# Loop swaps in a nanobody designed against Q6MZZ7

The target is the protein with UniProt accession Q6MZZ7.

Target sequence: TFKDETFPAADSSIGQKLLQEKRLSNVIWKRPQDLPGGPPHFILDDISRFDIQQGGAADCWFLAALGSLTQNPQYRQKILMVQSFSHQYAGIFRFRFWQCGQWVEVVIDDRLPVQGDKCLFVRPRHQNQEFWPCLLEKAYAKLLGSYSDLHYGFLEDALVDLTGGVITNIHLHSSPVDLVKAVKTATKAGSLITCATPSGPTDTAQAMENGLVSLHAYTVTGAEQIQYRRGWEEIISLWNPWGWGEAEWRGRWSDGSQEWEETCDPRKSQLHKKREDGEFWMSCQDFQQKFIAMFICSEI

Starting nanobody, numbered sequentially along the chain: QVQLVESGGGLVQPGGSLRLSCAASGFTSSTYRSYTLGWFRQAPGQGLEAVAAISGSYGRTYYADSVKGRFTISRDNSKNTLYLQMNSLRAEDTAVYYCAAHPGYGSYYTELYDYWGQGTLVTVSS

Modelled complex:
């Protein structure tokens, strides 16, 4: 099987920042076949943002952009080529990123850094069975230099590196924005959409009492007008790349809130899915109060 | 409280060079090395423009297209100091230059930055 000498299964590929700050020891590198669980898959079912679960790197800025990318078939196909752990498998995987005006292929081996029986960074779904997100994160780490270089990158860079597109910044506190129209228009055009929370009480990303994470990037996944009582409300859906429900919004229109019980909108069951997967709805009013920026990356 | 103080501004002829410094202090809750730092500028009658930024991880950098190849951002984490080396200066570079800092991830977007200096004037004239 292939062994990548330019991004080896060694501490140099992790980088000193993460090794020192996380006090990592006994990191080993394993191919997915050597992890517990069933046979590995590159893609187990259809490609979905719910296949992504952030691990030990502070790379929400990249994973939020990736979450949005999964909704665009053209970019998804460009980035994620058909590959498998069975057909013509040699332990080699490849991905494409936009760099300096052109698409660049990044080739990796499939040795992943592990502590115990768990991946140290992005974690595979379904008990170690689906690996495209782990391998894509490794490829981006290789492109940038190390897993440490994923730590606190630039919000705009991930969007450009995945698309080659142009960023529009929307100032959520500066003036009224028709969020439903902006999100629907961008989604129809195949644009990637992410957003960011401001700093919280500490200088690090931290889950807040309301369920949002401070200093954190989210994927914007939809926006709707929804019938509520005797009128309409505007709501926006977001996905947290942490990938689990502990850090989901707990206010109005959150999972299990009375707003979902009280709405008579015929789309209720299509919009409201009670899953602990990092995706949630909130009112657009709350969104504009709690978030500072929305980024739309559009094709030139 | 984090405080940022710029220095090194002044009058320079077109084609000349200038080096700006930004001294930072007051980091009691986290270390300077974890902050993303940026230089922004404001020409008379204009809005703020991002010039360059450097992340707190491994010092990844951003440069506006108008300054690429002429300006270099750098940081010295042992002295809590941010630098902007400005070469091949043009009249269009005349502005008040501000140093800014933000914990965690970076952005070219000004409203994400928590801390700002008072600015230093750079004038490029012939």

All structures here are computed models, and the binding outcomes are predicted from them rather than measured.

## The three binding loops

Trial 1 introduces S29T in CDR1 and Y105F in CDR3, and predicted binding is essentially unchanged. Binder position 29 only grazes the target as either residue. Without its hydroxyl, the ring at 105 loses a hydrogen bond to the backbone of target T197, but stays against Y152, L155 and L215 and now meets C60 and W61. The new packing may offset that loss. The starting sequence remains the working design.

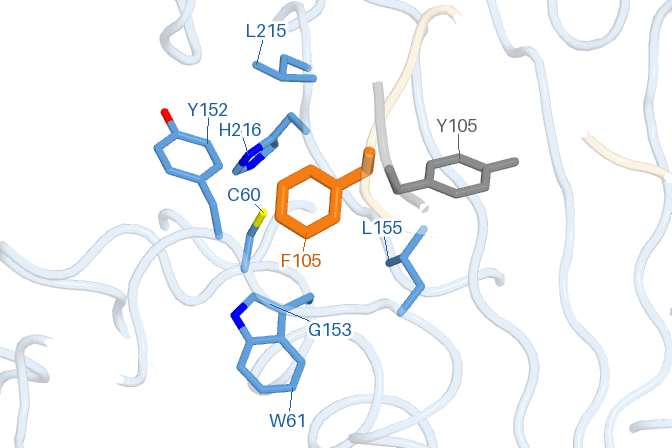
Y105F among target residues including W61, Y152 and L215, with the old binder overlaid on the new pose (old side chain gray, new orange, target blue). Only one of the repeated predictions is pictured each time, with dashes for its possible hydrogen bonds; the discussion ignores those that don't recur across predictions.

Trial 2 combines S29T and Y32F in CDR1 with Y58G in CDR2, and the variant is predicted to bind about as well as the working design. Neither new CDR1 residue holds a contact. Glycine gives up the tyrosine's packing on target G15, K17 and S148 and its hydrogen bonds to the Q16 and K17 backbone. The contacts do not explain why this is tolerated, and the swaps are not kept.

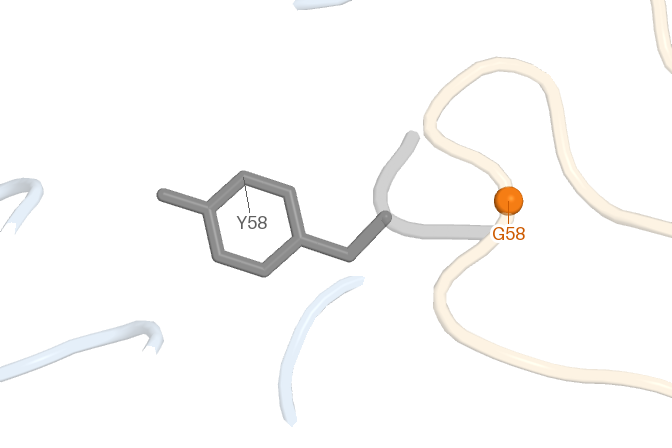
Y58G, with the old binder overlaid on the new pose and no target residue close enough to draw.

In trial 3, the CDR1 swaps S29F and T31R sharply lower predicted affinity. Beforehand, binder S29 only brushes target D203, and T31 has no stable partner. Both replacements are bulkier, but the variant cannot be placed reliably on the target, so the cause is unknown. Both are dropped.

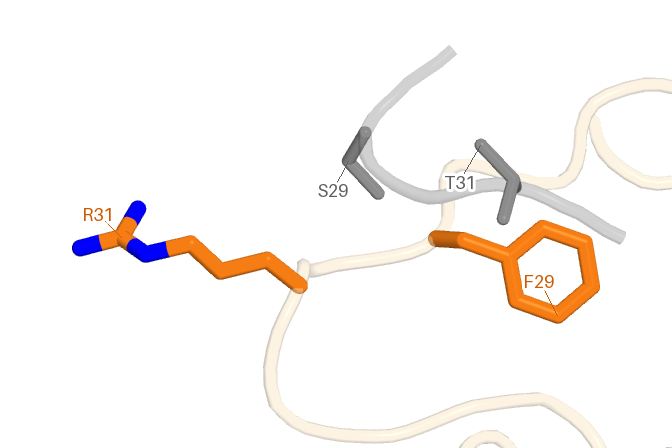
S29F and T31R, with the old binder overlaid on the new pose and no target residue in range.

Trial 4 makes Y58G alone, which appears to impair modelled binding, though with some doubt. The contacts around target K17 vanish again, the pose shifts, and binder Y105 leaves target A196. The tyrosine may help position the binder, although trial 2 suggests that any such role is modest. Y58 stays.

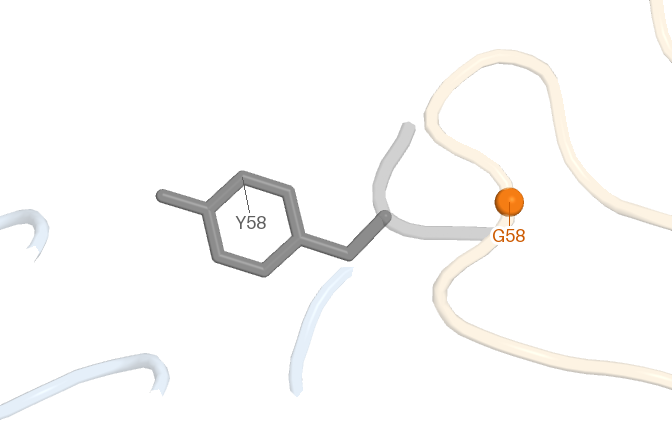
Y58G, with the old binder superposed on the new pose and no target residue near enough to show.

## CDR3 and its neighbouring loops

Trial 5 places S30Y in CDR1, G56N in CDR2, and S107T and L112M in CDR3, which greatly strengthens predicted binding. Binder position 30 trades a hydrogen bond with target D203 for one to the S199 backbone, and lies against S199 and G200. Binder N56 makes only glancing contact, while T107 preserves the hydrogen bond to target E156.

Where binder L112 rested on target I292, the longer, flexible methionine reaches across strand residues N169, I170, H171, A293 and F295. This broader packing plausibly helps, but no swap is tested alone. All four enter the working design.

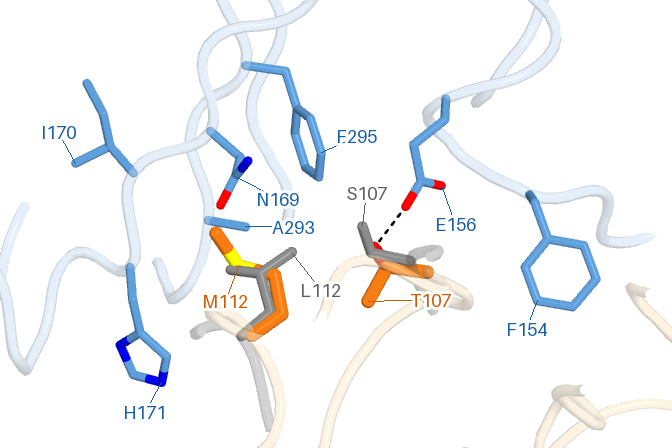
L112M and S107T near target E156, N169, H171 and F295, with the old binder overlaid on the new pose.

In trial 6, the prediction for E111D in CDR3 is no appreciable change. The shorter acid withdraws from target N169 and only skims H171, which suggests that the glutamate's packing contributes little. The swap is set aside.

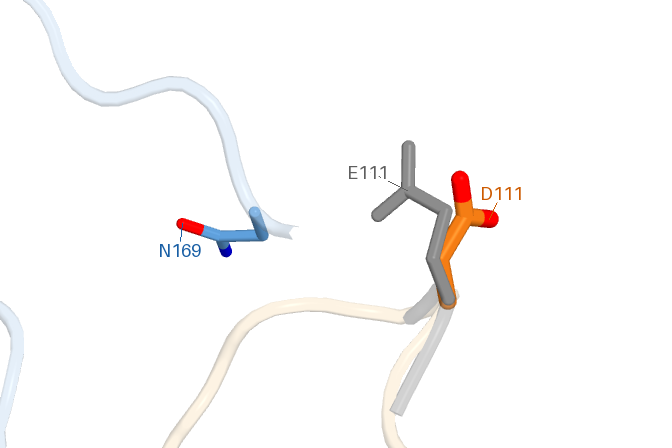
E111D beside target N169.

## CDR1 and its neighbouring loops

When trial 7 introduces S29T and N56H into the working design, predicted binding improves slightly. Binder position 29 has no lasting contact before or after. In CDR2, the asparagine only brushed target D203 and L215, whereas histidine packs against Y152 and hydrogen-bonds to the D203 backbone. A polar ring can serve both roles and may explain the gain, though its effect is not isolated. Both swaps are kept.

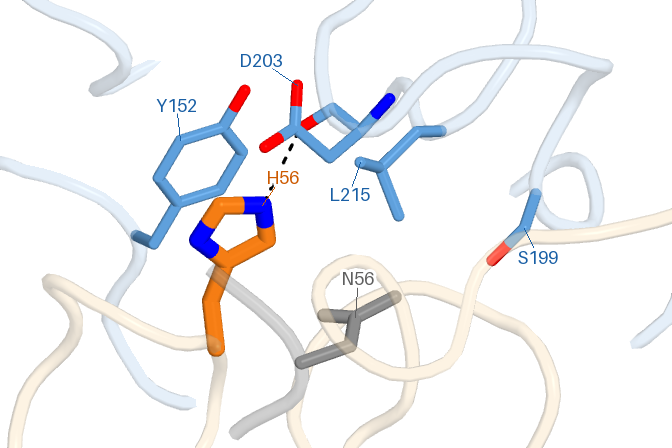
N56H among target Y152, S199, D203 and L215.

Trial 8 makes S34T in CDR1, and this variant is predicted to be a weaker binder than the working design. Threonine retains the serine's hydrogen bonds to target S199 and its contact with D203, and adds packing against S199. Elsewhere, binder Y105 loses target H216. The local contacts do not explain the decline, and S34 stays.

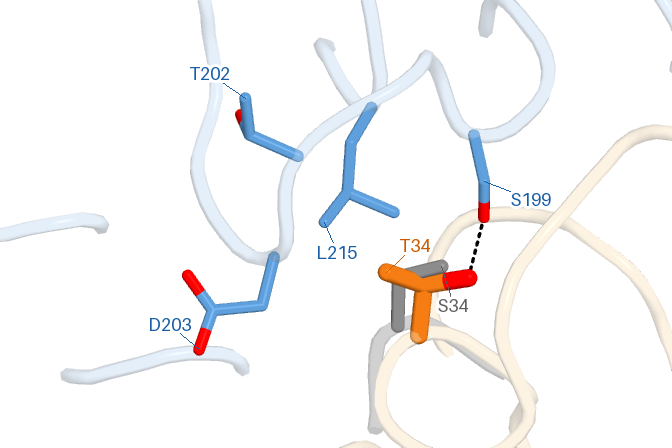
S34T beside target S199, T202, D203 and L215.

In trial 9, T29S, T31P and E111D together raise predicted affinity slightly. Binder T31 scarcely reached target D203, whereas proline sits against P201 and T202 and may also stiffen CDR1. Binder S29 has no partner, and D111 again loosens the contact with target N169. E111D was neutral alone, so proline is a plausible but unproven contributor. All three are carried forward.

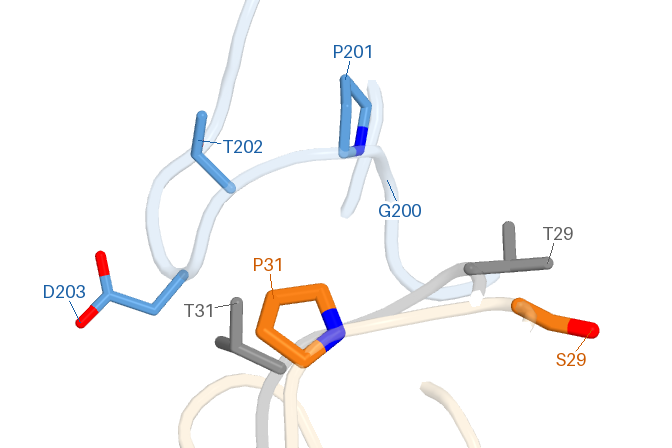
T31P and T29S beside target G200, P201, T202 and D203.

Trial 10 tests Y32F, which appears to have no effect on modelled binding. Neither ring engages the target steadily from this CDR1 position, so the hydroxyl seems dispensable, although some contacts rearrange elsewhere. The working design is unchanged.

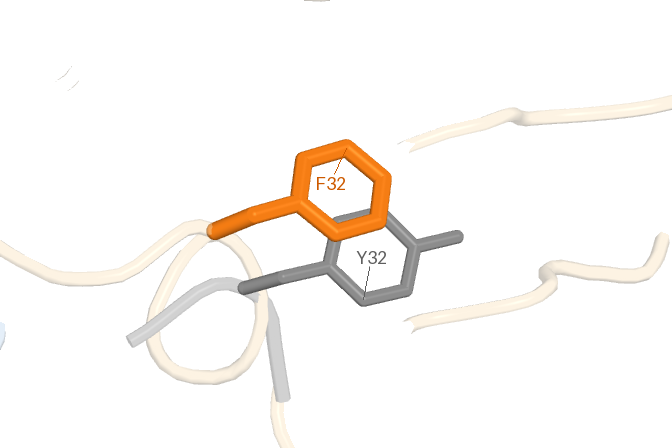
Y32F, with no target residue close enough to draw.

## CDR2 and its neighbouring loops

Trial 11 pairs S55T with Y58H in CDR2, which greatly weakens predicted binding. In the working design, S55 hydrogen-bonds to the backbone of target Y152 and touches F154, while binder Y58 grazes target K17, E21 and H151. The variant yields no trustworthy complex, so neither swap can be singled out, and the pair is rejected.

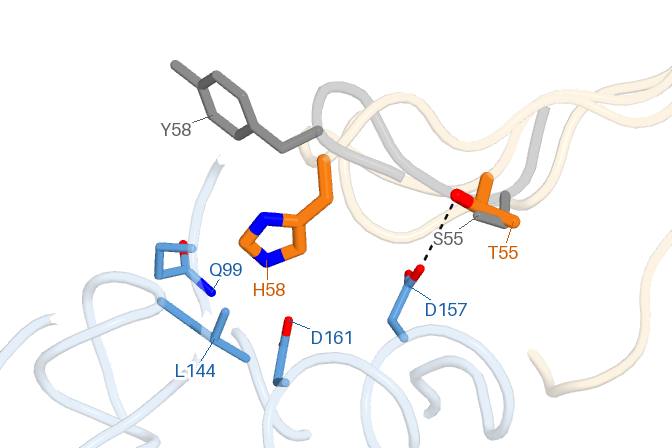
Y58H and S55T with target Q99, L144, D157 and D161, the old binder overlaid on the new pose.

In trial 12, the prediction for S29T, Y32F and S55T is a gain. Binder positions 29 and 32 still lack stable partners. T55 keeps the hydrogen bond to the target Y152 backbone and, with its extra methyl group, extends packing from F154 to Y152 and G153. That closer fit may underlie the gain, though the swaps act together. The result also suggests that T55 is not enough to explain the loss in trial 11. All three join the working design.

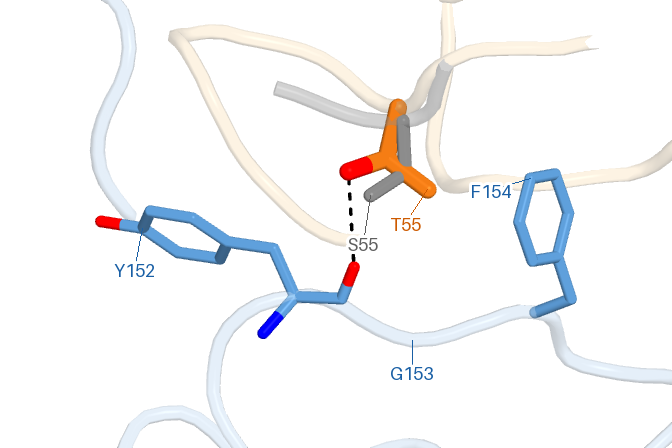
S55T against target Y152, G153 and F154.

When trial 13 introduces Y58G and Y105W, predicted binding is weakened. Binder position 58 loses its backbone hydrogen bond to target K17. Tryptophan occupies much the same pocket as Y105, but loses target H216 and hydrogen-bonds to the backbone of G153 instead of A58. Binder T55 also loses its bond to target Y152. Either swap could be responsible, and neither is kept.

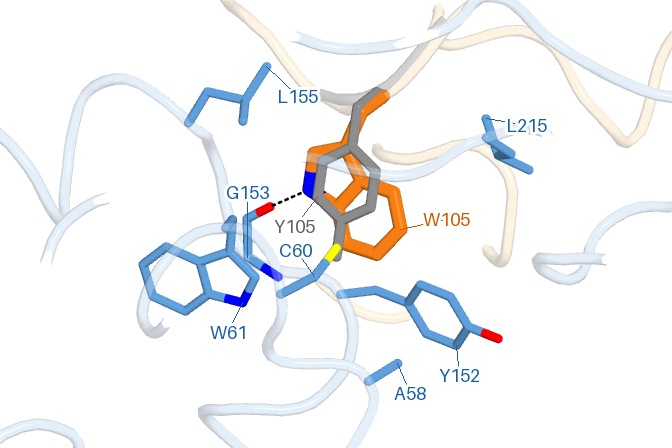
Y105W among target A58, C60, W61, Y152, G153, L155 and L215.

Trial 14 makes T55W, and the variant is expected to bind about as well as the working design. The indole gives up the hydrogen bond to target Y152 and the packing on G153 and F154, lying instead against Y152 and L215. Its larger surface, together with a new hydrogen bond from binder H56 to target D203, may compensate. T55 stays.

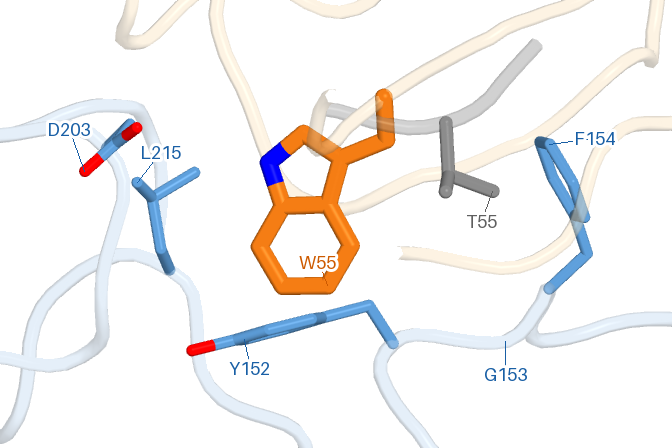
T55W near target Y152, G153, F154, D203 and L215.

In trial 15, P31T, H56N and Y58G lower predicted affinity. Binder position 31 comes off target P201, position 56 now only skims target Y152 and L215, and position 58 loses its bond to target K17. The decline is consistent with useful packing by proline and histidine, but it cannot be apportioned. The set is discarded.

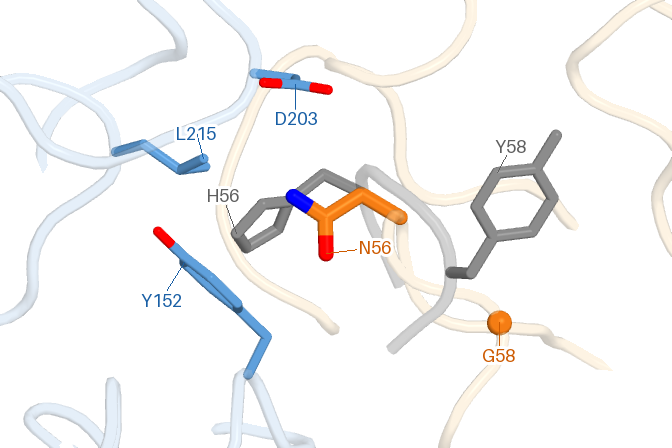
H56N and Y58G with target Y152, D203 and L215.

Trial 16 combines T29S and Y58G, which appear to impair modelled binding slightly. Position 29 remains out of contact, and glycine again forfeits the bond to target K17. Binder T55 and S57 also disengage from target Y152, so a more flexible CDR2 may sit less securely. Neither swap is retained.

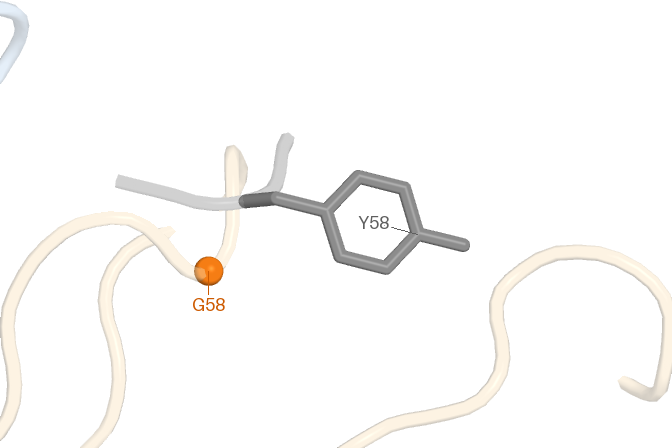
Y58G, with no target residue within drawing range.

Trial 17 brings together T29S, S34T and Y58G, which slightly weakens predicted binding. Position 29 still has no partner, and the CDR2 losses at target K17 and Y152 recur. Binder T34 keeps its backbone bond to target S199, hydrogen-bonds to it further, and packs against T202 and D203. As in trial 8, the added contact brings no evident benefit, and the working design stands.

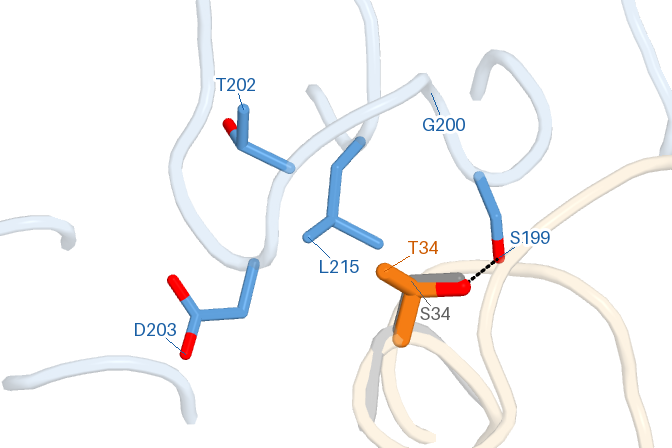
S34T near target S199, G200, T202, D203 and L215.

## The whole interface

The best design is that of trial 12, which is predicted to bind far better than the start. It carries S29T, S30Y, T31P, Y32F, S55T, G56H, S107T, E111D and L112M.

Final sequence: QVQLVESGGGLVQPGGSLRLSCAASGFTTYPFRSYTLGWFRQAPGQGLEAVAAITHSYGRTYYADSVKGRFTISRDNSKNTLYLQMNSLRAEDTAVYYCAAHPGYGTYYTDMYDYWGQGTLVTVSS

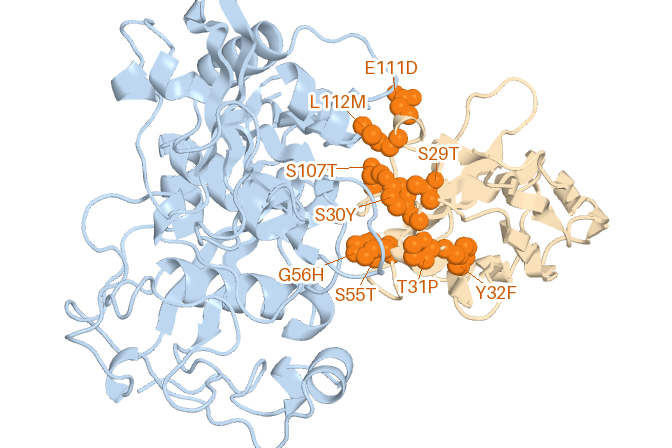
The final complex, with the target pale blue, the binder pale orange and the side chains that differ from the start as orange spheres.

In CDR3, the predictions favor an aromatic ring at 105 in the target pocket lined by W61, Y152, L155 and L215. Tyrosine is retained there, and phenylalanine seems tolerated. Binder T107 and Y108 offer hydrogen bonds to the target acids E156 and D157, and a flexible hydrophobic side chain, M112, covers the target strands around I170 and F295.

In CDR2, the favored combination is threonine at 55 and histidine at 56, which join the unchanged R60 around target Y152 to F154. In CDR1, it is tyrosine at 30, proline at 31 and a small serine at 34, along target S199 to P201. Every gain comes from grouped swaps, so these individual preferences are inferences.

The predictions weigh most heavily against S29F with T31R, and against Y58H with S55T. They also disfavor threonine at 34 and glycine at 58, which never accompanies an improvement.